# Nanobody variants against a ParE-like toxin domain

The target is a bacterial ParE-like toxin domain-containing protein.

Target sequence: MKLVFTEKFKKDYKKLSPAIQRQTDKKLKFFAEKPFHTSFRIKKMQSKVGIYEASINMQYRFLFQIDGSTCILLRIGKHNILEK

Starting nanobody (VHH), numbered sequentially along the chain: QVQLQESGGGLVQAGGSLRLSCAASGRIDSTYEMGWFRKAPGKEREFVAAIVLSDGTTYYADSVKGRFAFSRDNAKNTVYLQMNSLKPEDTAVYYCVAERFPSRSSSGNEFEKYWGQGTQVTVSS

Predicted starting complex, target first:
Amino acid sequence: MKLVFTEKFKKDYKKLSPAIQRQTDKKLKFFAEKPFHTSFRIKKMQSKVGIYEASINMQYRFLFQIDGSTCILLRIGKHNILEK
Amino acid sequence: QVQLQESGGGLVQAGGSLRLSCAASGRIDSTYEMGWFRKAPGKEREFVAAIVLSDGTTYYADSVKGRFAFSRDNAKNTVYLQMNSLKPEDTAVYYCVAERFPSRSSSGNEFEKYWGQGTQVTVSS
């Protein structure tokens, strides 16, 4: 599966600590190979059609949508921030 | 298989300190992350703190950052949560968690997640 990084996602990513960025890189590589693995805890966003949430670790999440064979990465951050 | 046992909870006055312990039985290696969640009455379970065992990275909920510190005992399968400057809002049952994420791309280790039984922390004003 191909990953496309939005400008909002890139901006969010720059705010992460170097350690969380490393975890994100590893998880996104794995996500591209196995996007619906249970460890991602994928959930549909209640307020937005076609937008999903996946886990990076115990605190950090990312939002994405699927367009054909492409995964569009929308946001990344702490759970509380993404709920807004 | 991993089993987690918390200890160190109790009653403490606001401004006081407690240290929670989580002892793991079974094999915990560097592929795991360990953490703490808490559940207060009328609230959903929330993330508190975690440590990445492979490199020692810690990260915290904003509500506890600067007050709580995660550490581990090199000699034992035990992690600690030092809780300082406690507030009544910190009153909750605290749960230890251990997670292992798959590390290989084509196949690999299964996702594993283990919860402890919980330990009560009560902070009086």

All structures here are models, and every reported effect on binding comes from computation rather than experiment.

## G35->I/F101->L

In the starting binder, G35 of CDR1 grazes target M58, and F101 of CDR3 rests on target K27 and S39. The variant ranks lower and has no reliable pose. Isoleucine may crowd M58, or leucine may cover less surface than the ring; the two effects cannot be separated.

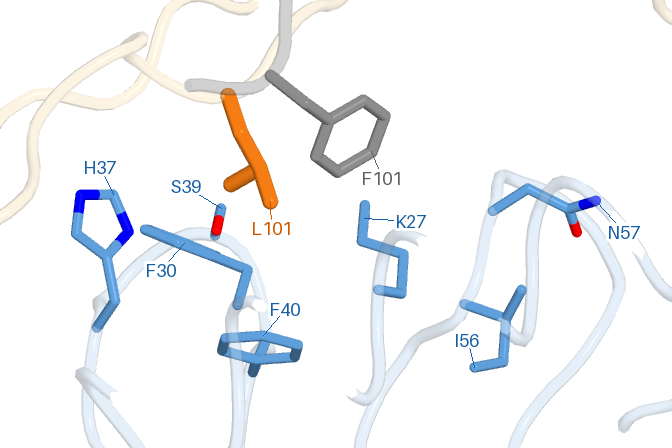
F101->L near target K27 and S39, overlaid on the earlier pose, with the old side chain gray, the new one orange and target residues blue. Here and below, any dashes link polar atoms that lie close in one sampled model; a bond that most other predictions lack is treated as absent in the text.

## G35->F/Y59->L

This variant also changes G35, along with Y59 of CDR2, which lies against target I20, N57, M58 and Q59 and hydrogen-bonds to the M58 backbone. Predicted affinity is lower. The model cannot place the binder with confidence, so crowding by a ring at position 35 is only one possible cause.

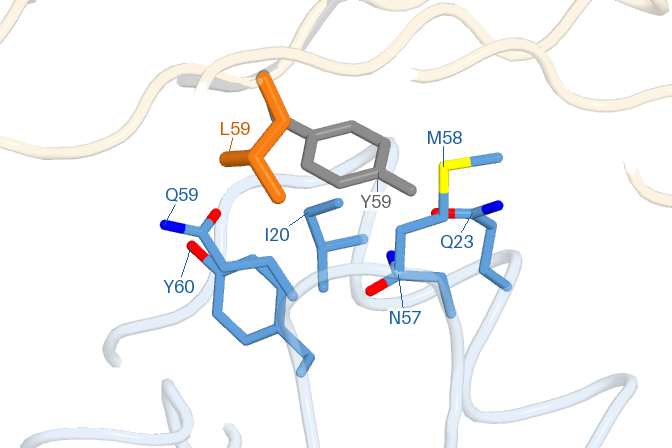
Y59->L overlaid on the earlier pose, with target I20, N57, M58 and Q59.

## S106->T

S106 in CDR3 only brushes target K34. The ranking is essentially unchanged, and the starting design remains the running best. Threonine makes the same marginal contact, suggesting that its extra methyl group has little to press against.

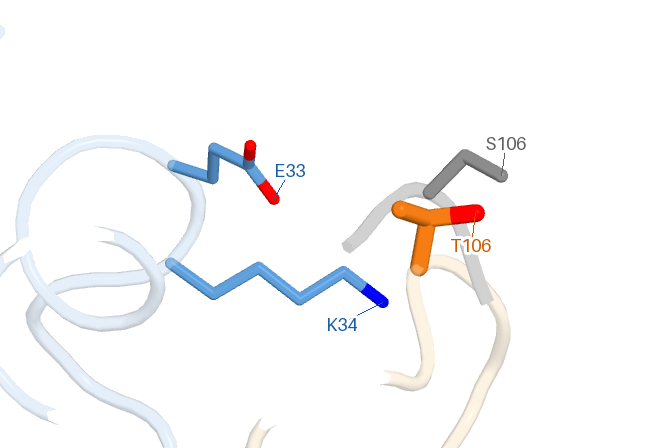
S106->T beside target E33 and K34.

## E99->D/G108->N

In CDR3, E99 forms a salt bridge with target R41 and leans on target M58, while G108 has no stable contact. The variant ranks higher and becomes the running best.

D99 keeps the salt bridge, and N108 stays clear of the target. Binder P102 replaces F101 and F111 against target S39, and binder K113 no longer sits near the like charge of R41. A better-seated loop may explain the gain, though neither edit is tested alone.

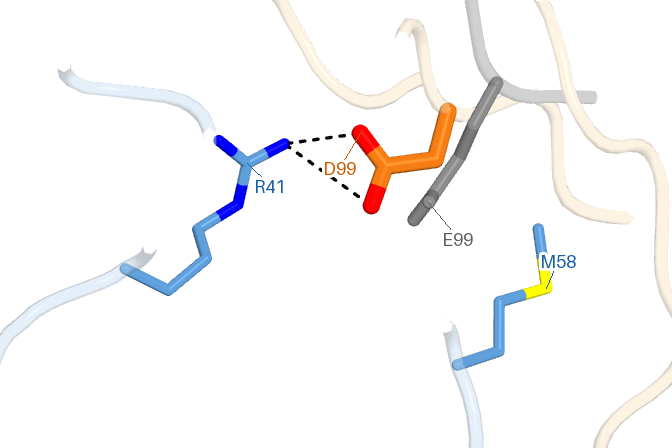
E99->D with target R41 and M58.

## E33->P/P102->D

Binder E33 in CDR1 hydrogen-bonds to target Q23, and P102 in CDR3 sits on target F30 and S39. Predicted affinity is much lower, with no dependable pose. Proline cannot make the glutamate's hydrogen bond, and aspartate is a poor partner for an aromatic ring, so either edit could be responsible.

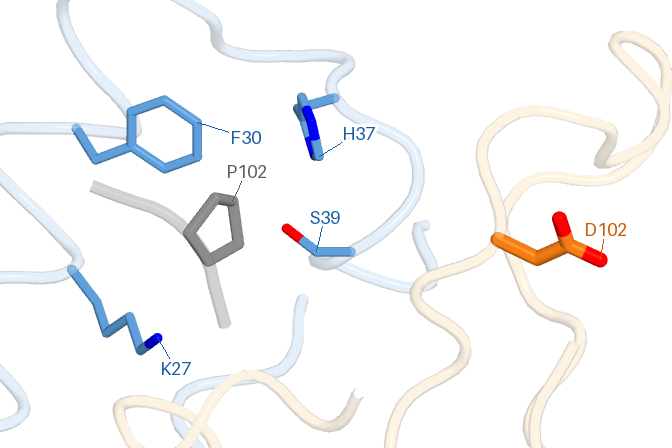
P102->D overlaid on the earlier pose, near target F30, H37 and S39.

## E33->I/G35->L/R104->N

Binder E33 bonds to target Q23, while G35 and CDR3 residue R104 make glancing contact with target M58 and F30, respectively. This combination ranks far lower, and its pose is uncertain. Losing the polar group at 33 and adding bulk at 35 are both plausible causes.

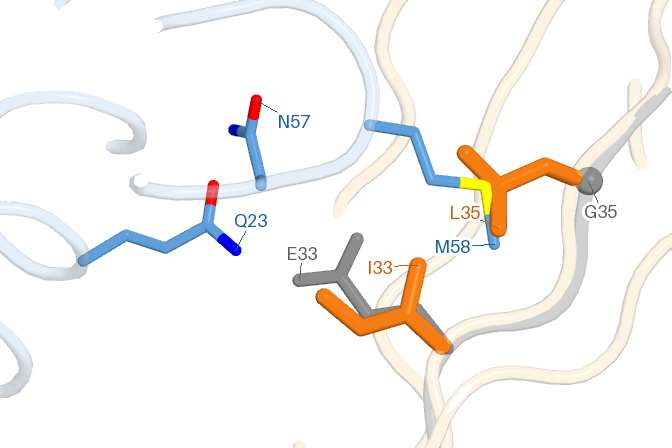
E33->I/G35->L overlaid on the earlier pose, with target Q23, N57 and M58.

## Y59->R/D99->M

Binder Y59 covers target I20 and the N57–Q59 loop, and D99 pairs with target R41. The variant ranks far below the running best. No trustworthy pose emerges to explain this, although the edits together put a charge by a partly hydrophobic patch and remove a salt bridge.

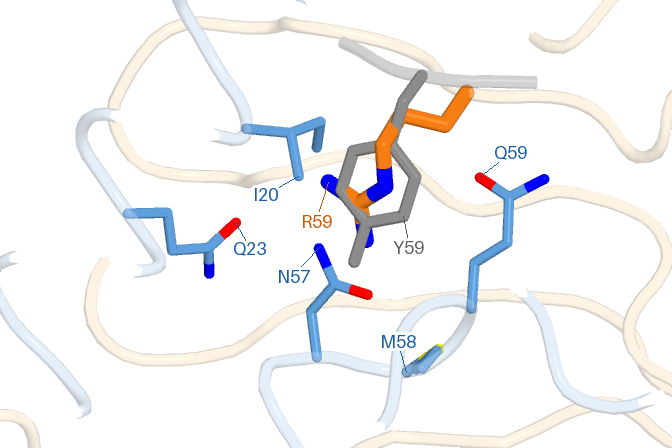
Y59->R with target I20, N57, M58 and Q59.

## D99->Y/F111->W

Both edits lie in CDR3, where D99 pairs with target R41 and F111 rests on target H37. Predicted affinity is lower, and the binder's placement is unresolved. Two larger side chains may be hard to fit at once, but the effect of each is unknown.

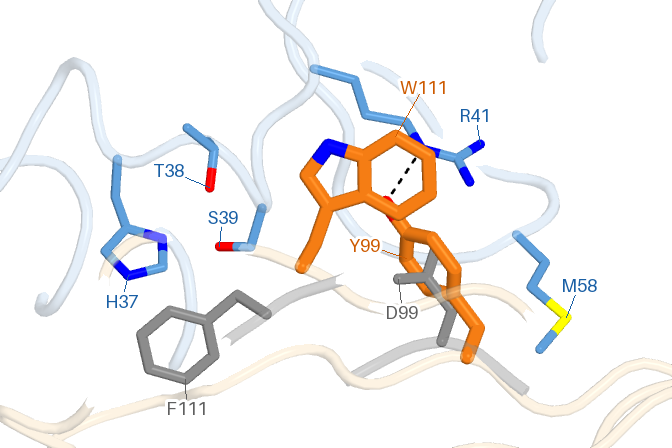
D99->Y/F111->W with target H37, S39, R41 and M58.

## V52->I/D55->E/Y59->I

Within CDR2, V52 just reaches target Q23, D55 has no lasting contact, and Y59 lies on target I20 and the N57–Q59 loop. The variant ranks higher, and all three edits carry forward.

I52 packs against Q23, and E55 forms salt bridges with target R22 and K26. I59 makes only light contact, but binder E33 now meets target N57 and M58 and hydrogen-bonds to the M58 backbone, as Y59 did. The longer side chains at 52 and 55 probably reach the target helix better, although the credit cannot be divided.

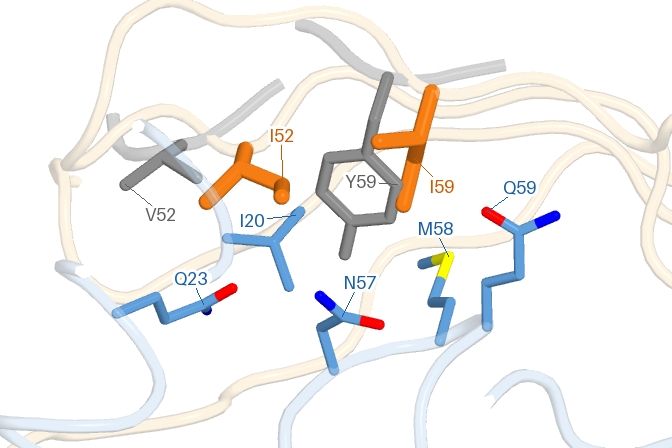
V52->I/Y59->I with target I20, Q23, N57 and M58.

## F101->L

In the running best, F101 nestles against target R41, I56, N57 and M58. With this edit alone, predicted affinity is lower. Leucine settles on target K27 instead, and binder R100 and P102 lose backbone hydrogen bonds to R41 and K27, respectively. The broad ring likely helps hold CDR3 in place.

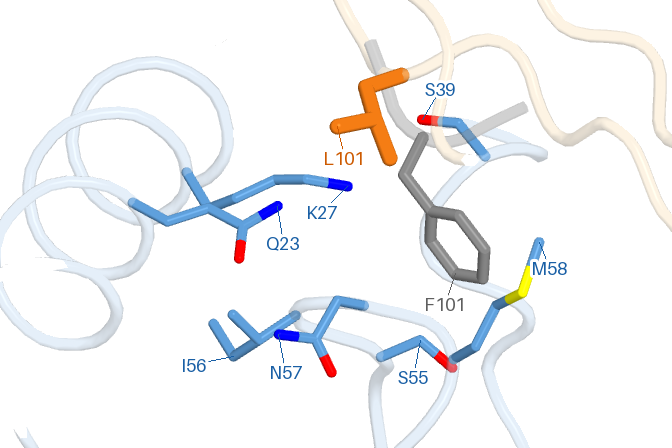
F101->L with target K27, I56, N57 and M58.

## V97->A/E110->S

At the base of CDR3, V97 presses on target M58; further along, E110 makes no steady contact. The pair ranks higher and gives a new running best.

A97 scarcely meets M58, and S110 remains off the target. However, binder A50 and D99 now pack on M58, and I52 reaches target N57, while some other contacts lapse. Alanine may let the methionine settle differently, but removing the charge at 110 could also contribute.

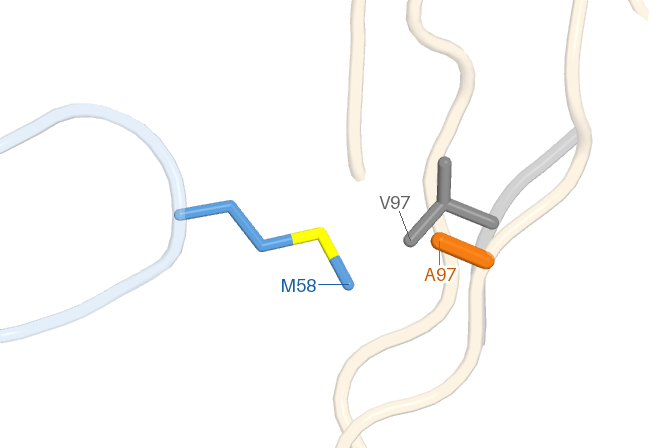
V97->A beside target M58.

## E33->D

Binder E33 lies against target N57 and hydrogen-bonds to target Q23 and the M58 backbone. Shortening it leaves predicted affinity lower. Aspartate only skims these residues, and binder I52 loses N57. Since the charge is unchanged, reach appears to be what matters.

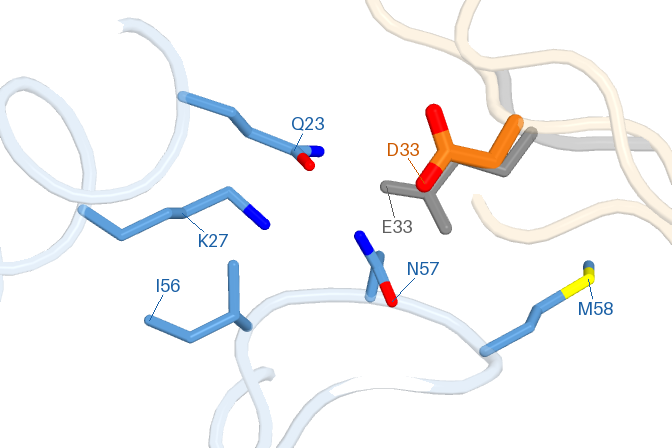
E33->D with target Q23, N57 and M58.

## I59->Y/D99->L

Binder I59 lightly contacts target I20, N57, Q59 and Y60, while D99 pairs with target R41 and touches M58. The variant ranks much lower.

The restored tyrosine packs well and hydrogen-bonds to N57 and the M58 backbone, but binder E33 loses both partners and I52 loses N57. L99 keeps M58 without the salt bridge. Y59 and E33 may compete for the same loop, though leucine could share the blame.

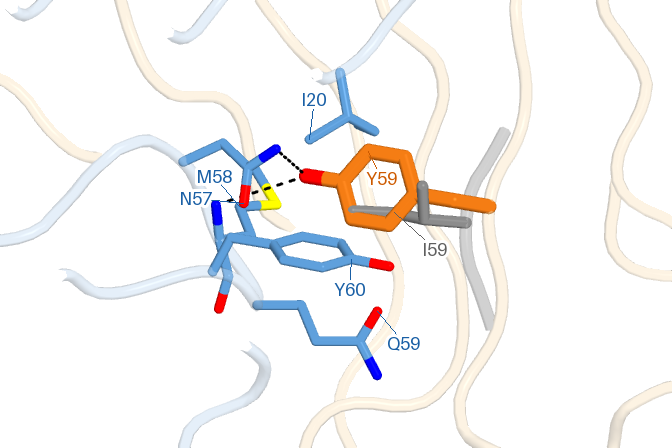
I59->Y with target I20, N57, M58, Q59 and Y60.

## R104->P

R104 has no persistent target contact in the running best. Its replacement ranks lower. Proline makes no contact either, and binder I52 slips off target N57. The contacts offer little explanation; proline may restrict the shape of CDR3.

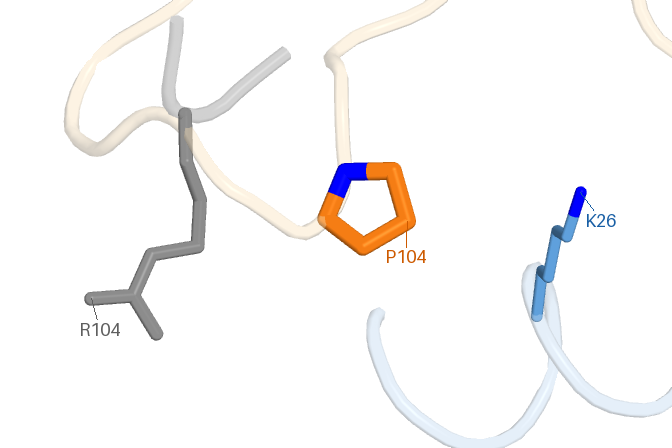
R104->P near target K26, with the old binder overlaid on the new pose.

## F101->S

F101 currently rests on target K27 and S39. Predicted affinity is lower with serine. It hydrogen-bonds to K27, but that apparently does not make up for the ring's packing, in line with the leucine result.

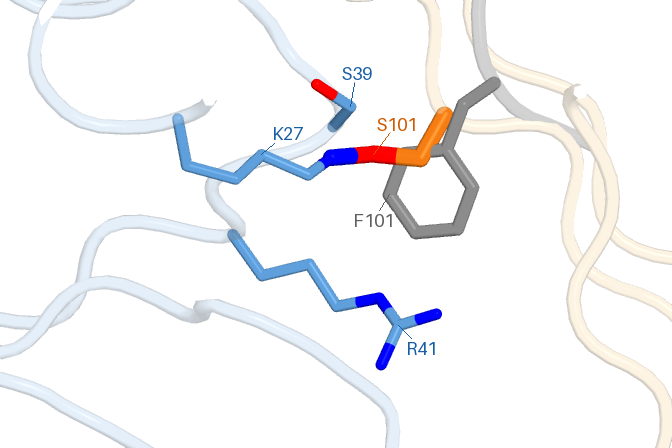
F101->S with target K27, S39 and R41.

## D99->Y

Binder D99 forms a salt bridge with target R41 and contacts M58. The variant ranks higher and takes over as the running best.

Y99 packs on M58 without the salt bridge. Binder F101 shifts from target K27 to R41, E33 regains packing on M58, and E55 meets target Q23. An aromatic ring against methionine seems to outweigh the lost charge pair. The earlier, lower-ranked Y99 variant also carried F111->W and lacked the later edits, so context probably matters.

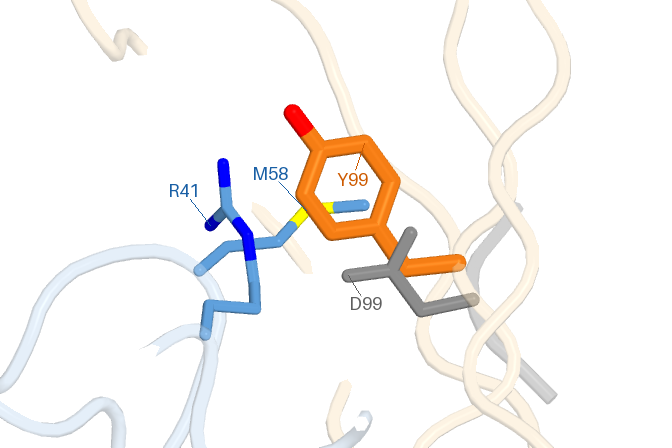
D99->Y with target R41 and M58.

## E112->N/K113->M

In CDR3, E112 has no regular target contact, and K113 sits near the like-charged target R41. Predicted affinity is far lower, and the running best stands.

N112 stays off the target, and M113 only grazes R41 and M58. Binder F101 leaves R41, while I52 and E55 lose packing on target N57 and Q23, respectively. Removing a repulsion should help, so the original residues may instead support the loop's shape.

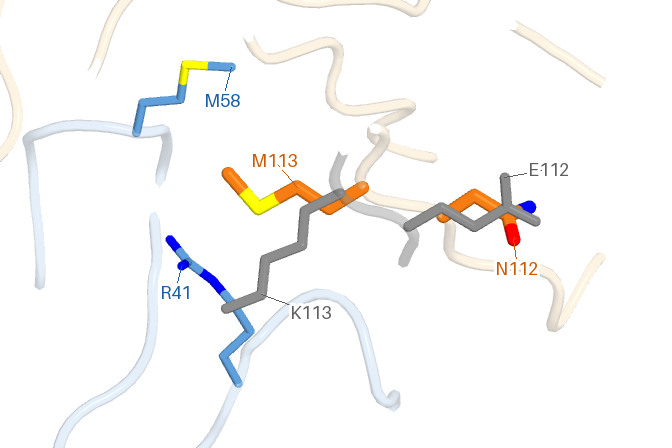
E112->N/K113->M near target R41 and M58.

## Overall best design

The best design carries V52->I/D55->E/Y59->I/V97->A/E99->Y/G108->N/E110->S. It ranks far higher than the start, and its interface is modelled with confidence.

Sequence: QVQLQESGGGLVQAGGSLRLSCAASGRIDSTYEMGWFRKAPGKEREFVAAIILSEGTTIYADSVKGRFAFSRDNAKNTVYLQMNSLKPEDTAVYYCAAYRFPSRSSSNNSFEKYWGQGTQVTVSS

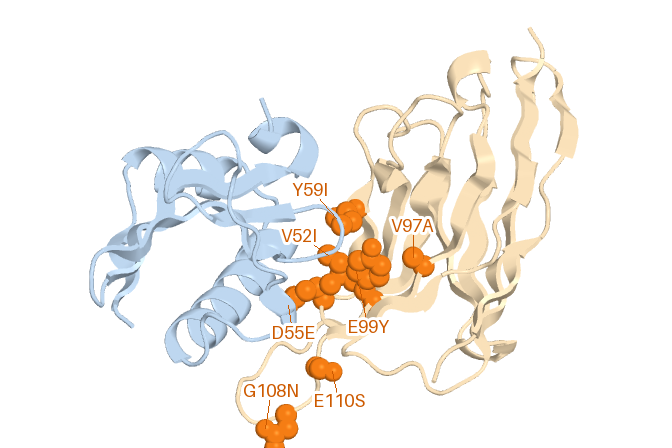
The whole final complex, with the target pale blue, the binder pale orange and side chains that differ from the start as orange spheres.

## What the predictions favor

The predictions favor an aromatic surround for target M58, supplied by binder F37, F47, Y99 and F101, with small residues at 35 and 97. Binder 33 is best as glutamate, long enough to bond to target Q23 and the M58 backbone.

Along the target helix, the favored combination is isoleucine at binder 52 and 59, against Q23 and I20, with glutamate at 55 for R22 and K26. Framework Y60 and D62 add a backbone hydrogen bond to target Q59 and a salt bridge with K78. In CDR3, P102, S105, N109 and F111 engage target K27 and the F30–R41 stretch, including through backbone hydrogen bonds.

Single edits argue against shortening binder E33, replacing F101 with leucine or serine, and placing proline at 104. Bulk at 35, aspartate at 102, tryptophan at 111, restoring Y59 and neutralizing 112 and 113 also look unfavorable, but each is tested only alongside other edits.